Substitutions in an antibody Fv modelled against a Rad52/22 family protein

The target is a Rad52/22 family double-strand break repair protein from Bacillaceae, possibly a single domain of it.

Target sequence: MEGRTFESILQQLQEAFPEEVVRKRKINDKVTYSYIEVDHYVERLNHVAGNTWSWLLQKEPVLYDKEVLVIGTLDIMGAKRDGIGTAPLKKQNGAATNLKYAIRSASQDALRDACDLFGMGWKNLKHVKKPREGTTLSSNSPTCQKCKTPIPDNQLEWLQKNRINLYFCENCVPAHLRK

Starting Fv: VH: QVQLVQSGAEVKKPGSSVKVSCKASGGSSLVNLIGWVRQAPGQGLEWVGSVYINVGTTNYARKFQGRVTITADKSSNIAYMELTSLRFEDTAVYYCARGRLRVLDPNNFYLSLTLVVWGQGTTVTVSS VL: QSALTQPPSASGSPGQSVTISCTGTYNDVGFMDSVSWYQQHAGKVPKLMIFEVSKRASGVPDRFSGSKSGNTASLTVSGLQAEDEADYYCSSYVDSLDIFVFGGGTKLTVL

The site spans strand residues W53 to L57, loops around E60 and A96, and helical surfaces around V42 and from L99 to L111. Binder residues carry H: or L: for the heavy or light chain and are numbered sequentially along each chain, not by an antibody scheme. Target residues have no prefix. All structures and outcomes here are computed, and none has been measured. Each design is made from, and compared with, the best so far, called the working design.

With V to W at position H:103, in CDR-H3, the design ranks about the same as the start. Valine packs against L57, and tryptophan keeps that contact while reaching S107. There seems to be room for the large ring but no reward for it, and valine stays.

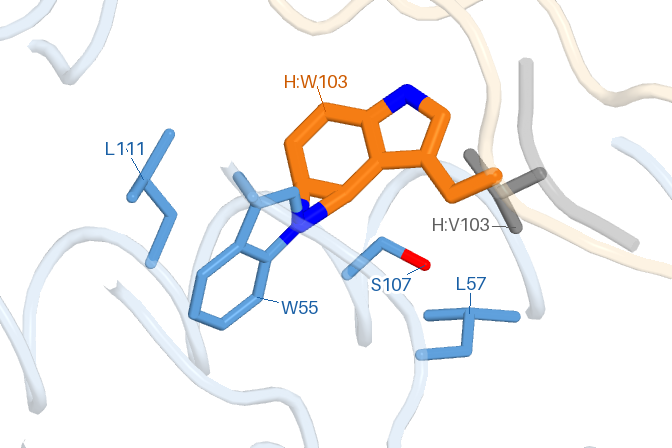
V to W at position H:103 near W55, L57, S107 and L111, with the old side chain gray, the new one orange and target residues blue. Here and below, any dashes link polar atoms that lie close in one sampled model; a bond that most other predictions lack is treated as absent in the text.

Substituting F to H at position H:109, also in CDR-H3, leaves predicted affinity essentially unchanged. Phenylalanine lies against S107, Q108 and L111. Histidine gives up L111, but packs on R104 and hydrogen bonds to S107, while the backbone bond to R104 persists. Elsewhere, H:N32 engages E60, P61 and L63, and the H:V31 contact with E60 and the L:Y93 bond to K100 disappear. Gains and losses may cancel, and phenylalanine is retained.

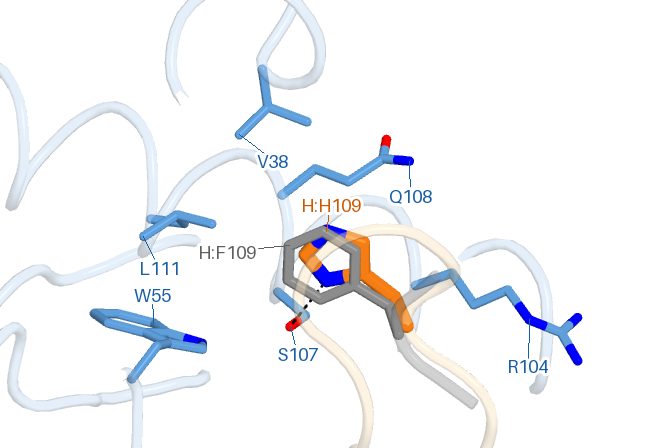
F to H at position H:109, with V38, W55, R104, S107, Q108 and L111.

Combining T to W at position H:57 with L to N at position H:101 ranks far worse. In the working design, the CDR-H2 threonine hydrogen bonds to the A96 backbone and touches L99, and the CDR-H3 leucine rests on P61. The variant cannot be placed reliably, so its contacts are unknown. Added bulk at one position or lost hydrophobicity at the other could be responsible, and neither substitution is kept.

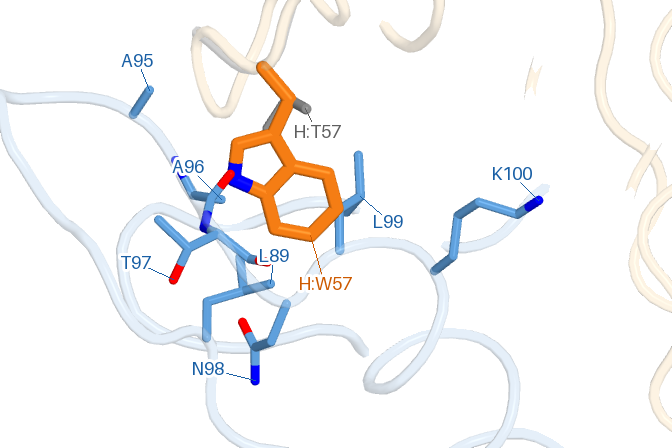
T to W at position H:57, laid onto the earlier design's pose, near L89 and A95 to K100.

For T to L at position H:57 alone, predicted affinity falls. Leucine still touches L99 but has no hydroxyl to bond with the A96 backbone, and nearby H:V55 loses its own L99 contact. This suggests that a small hydrogen-bonding side chain suits the position, so threonine remains.

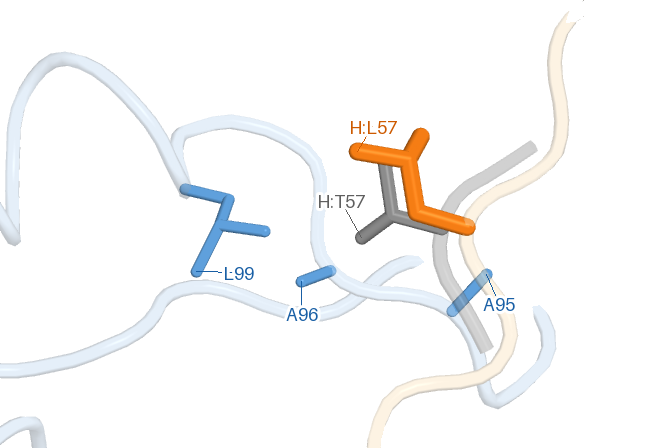
T to L at position H:57, with A95, A96 and L99.

The design with V to A at position L:29, in CDR-L1, ranks higher. Neither side chain makes a lasting contact with the target. Elsewhere, H:Y52 now packs against L63 and H:R98 forms a salt bridge with E60, while L:Y93 loses its bond to K100. The effect is presumably indirect, perhaps through how the loops settle. This becomes the working design.

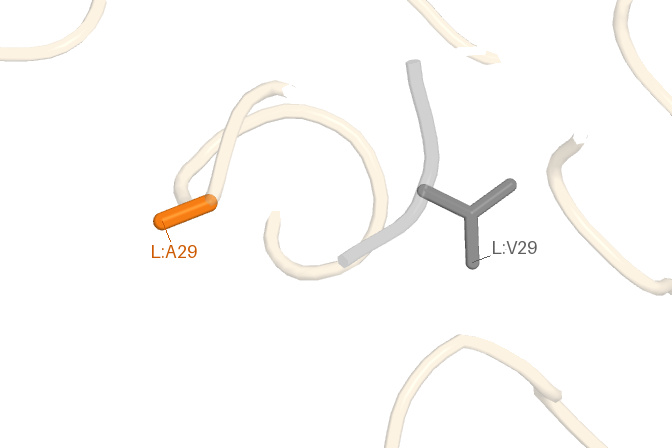
V to A at position L:29, with the old binder laid onto the new pose and no target residue close enough to draw.

Predicted affinity decreases when V to L at position H:31 accompanies D to E at position L:98. The CDR-H1 valine has no stable contact in the working design, whereas leucine reaches P61, L63 and I103. In CDR-L3, glutamate lies against K100 as aspartate did. However, the recently gained contacts of H:Y52 with L63 and H:R98 with E60 both vanish. The new packing may displace more useful interactions, and the pair is dropped.

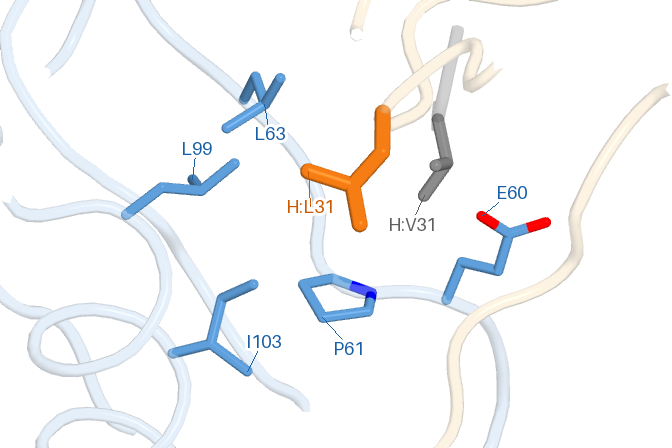
V to L at position H:31, with E60, P61, L63, L99 and I103.

R to F at position H:100, in CDR-H3, ranks lower. Both side chains pack against E60, but phenylalanine brings no positive charge to that acidic residue, and H:Y52 loses L63. Either difference might matter in this setting. The working design is unchanged.

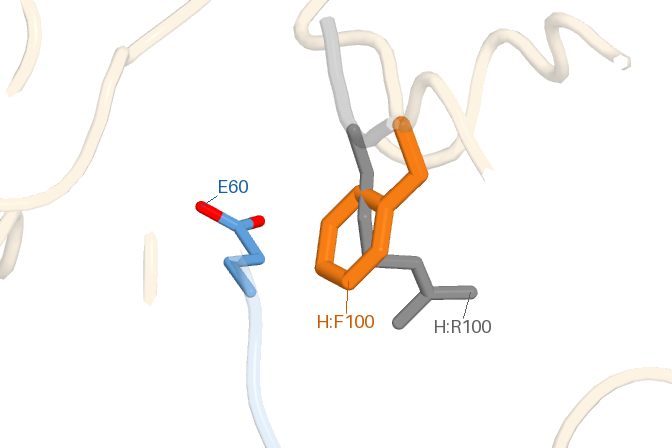
R to F at position H:100, beside E60.

With R to Q at position H:102 and N to P at position H:107, both in CDR-H3, predicted affinity rises. Arginine only grazes L56 and L57, and glutamine holds no consistent contact. Proline trades asparagine's hydrogen bond to N46 for packing on V42, and its neighbour H:P106 gains L111. Consecutive prolines may stiffen the loop in a shape that fits this nonpolar surface, although the two substitutions' contributions cannot be separated. Both enter the working design.

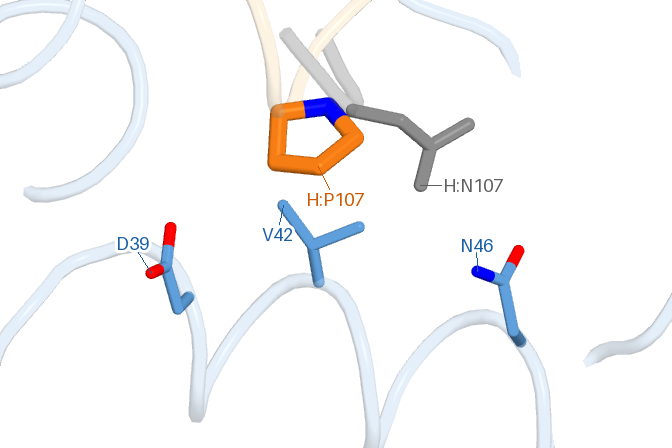
N to P at position H:107, with D39, V42 and N46.

The pairing of V to I at position H:55 and P to R at position H:106 ranks worse. In CDR-H2, isoleucine preserves valine's packing on L63, A96 and L99 and its backbone bond to A96, but loses L89. Proline lies against W53, W55 and L111. Arginine keeps only W53 of these and hydrogen bonds to the backbone of G50 and W53. H:D105 picks up W55, while H:P107 leaves V42. The new polar bonds may not repay the lost hydrophobic packing, and neither substitution is adopted.

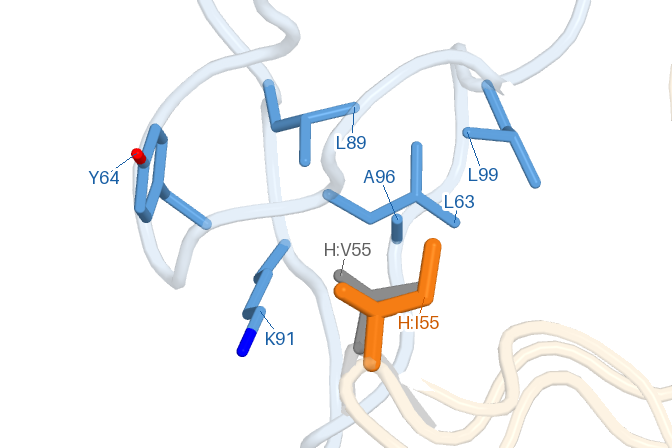
V to I at position H:55, with L63, Y64, L89, K91, A96 and L99.

Predicted affinity falls sharply with V to N at position H:55 and D to Q at position L:95. Asparagine retains only L63 from valine's nonpolar surroundings and loses the backbone bond to A96. In CDR-L3, glutamine keeps the backbone bond to K100, but the salt bridge with R104 becomes a neutral hydrogen bond. H:T57 shifts from L99 toward A96, H:N32 loses L63 and H:P106 loses W53, though H:P107 gains D39. Both substitutions plausibly contribute, and both are discarded.

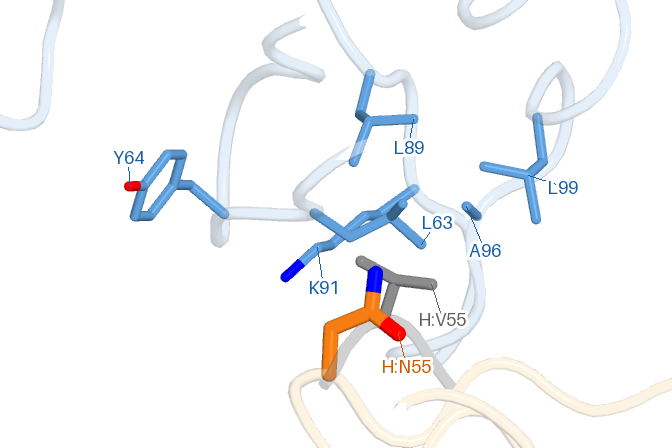
V to N at position H:55, with L63, Y64, L89, K91, A96 and L99.

When R to S at position H:98, in CDR-H3, is combined with R to F at position H:100, predicted affinity increases. Serine gives up the salt bridge to E60, and phenylalanine takes over arginine's packing on that residue. H:L101 gains P61, H:P107 gains D39 and L:D98 forms a salt bridge with K100. The same phenylalanine ranked lower on its own, so its effect seems to depend on context. A smaller residue at H:98 may let the loop reseat, but the substitutions at H:102 and H:107 are also present now. The pair joins the working design.

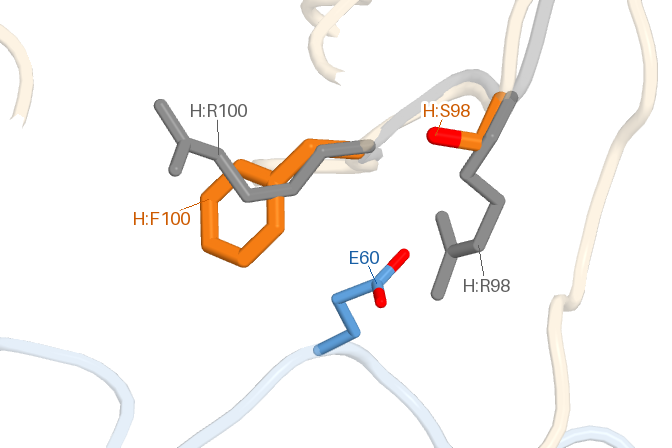
R to F at position H:100 and R to S at position H:98, beside E60.

L to I at position H:101 ranks about level with the working design. Either isomer packs on P61 and makes a backbone hydrogen bond to E60, consistent with their similar size and hydrophobicity. Leucine stays.

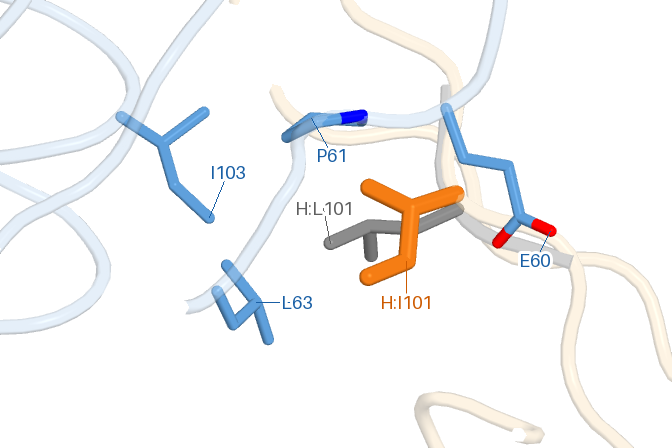
L to I at position H:101, with E60, P61, L63 and I103.

For L to F at position H:101, the design ranks lower. The ring keeps P61 and reaches I103, but the backbone bond to E60 is lost, as is the bond from H:N54 to the L63 backbone. The larger side chain probably pushes the loops out of alignment, and it is not kept.

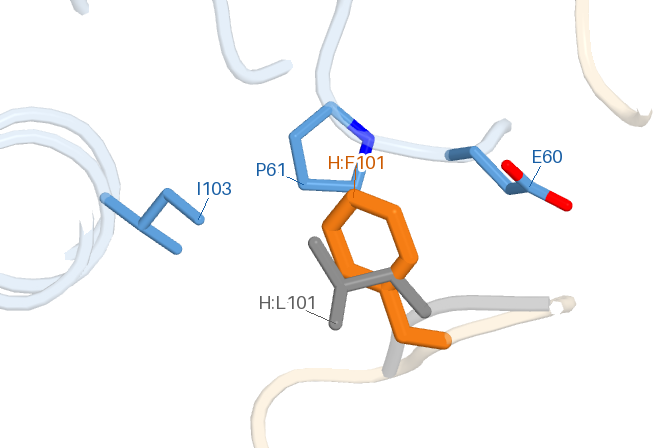
L to F at position H:101, with E60, P61 and I103.

Together, V to L at position H:103 and D to L at position L:95 rank far lower. At H:103, leucine keeps L57 and adds I103. At L:95, it preserves the backbone bond to K100 but cannot form aspartate's salt bridges with K100 and R104. Contacts of H:L101 with P61, H:P106 with W53 and H:F109 with V38 also disappear. Since H:103 earlier tolerated tryptophan, the lost charge is the likelier cause, though it is not tested alone. Neither substitution is retained.

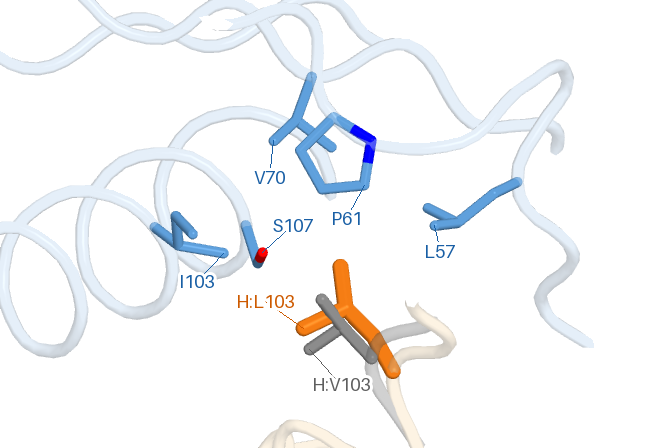
V to L at position H:103, with L57, P61, V70, I103 and S107.

The best design overall carries L:A29, H:S98, H:F100, H:Q102 and H:P107. It ranks far better than the start, and its interface is predicted with confidence.

Final Fv: VH: QVQLVQSGAEVKKPGSSVKVSCKASGGSSLVNLIGWVRQAPGQGLEWVGSVYINVGTTNYARKFQGRVTITADKSSNIAYMELTSLRFEDTAVYYCASGFLQVLDPPNFYLSLTLVVWGQGTTVTVSS VL: QSALTQPPSASGSPGQSVTISCTGTYNDAGFMDSVSWYQQHAGKVPKLMIFEVSKRASGVPDRFSGSKSGNTASLTVSGLQAEDEADYYCSSYVDSLDIFVFGGGTKLTVL

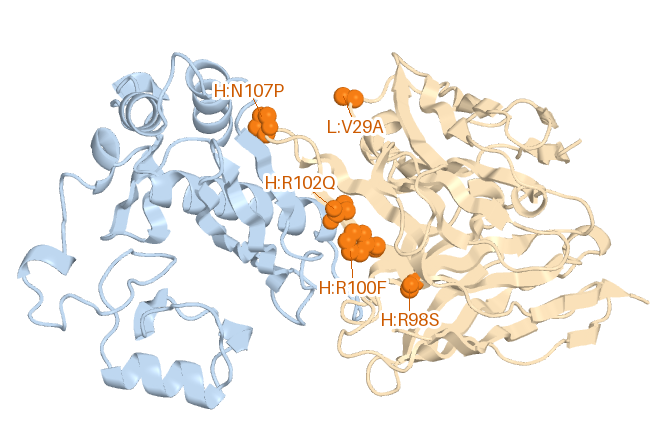
The final complex, with the target pale blue, the binder pale orange and side chains that differ from the start as orange spheres.

The predictions favor a largely nonpolar CDR-H3, with prolines at H:106 and H:107 against W53, W55 and V42, and a ring at H:109 beside S107 and Q108. Leucine or isoleucine suits H:101, next to P61, while H:103 accepts valine or tryptophan against L57. In CDR-H2, they favor valine at H:55 and threonine at H:57, which pack on L99 and hydrogen bond to the A96 backbone, with H:Y52 covering L63 and L99. Aspartates at L:95 and L:98 complement the basic K100 and R104, and alanine is preferred at L:29, away from the target.

They disfavor leucine at H:57 and phenylalanine at H:101. On the weaker evidence of paired substitutions, they also argue against neutralizing L:95 or placing polar side chains at H:55 or H:106. Added bulk that reaches new target residues tends not to raise predicted affinity when existing hydrogen bonds or salt bridges are lost in exchange.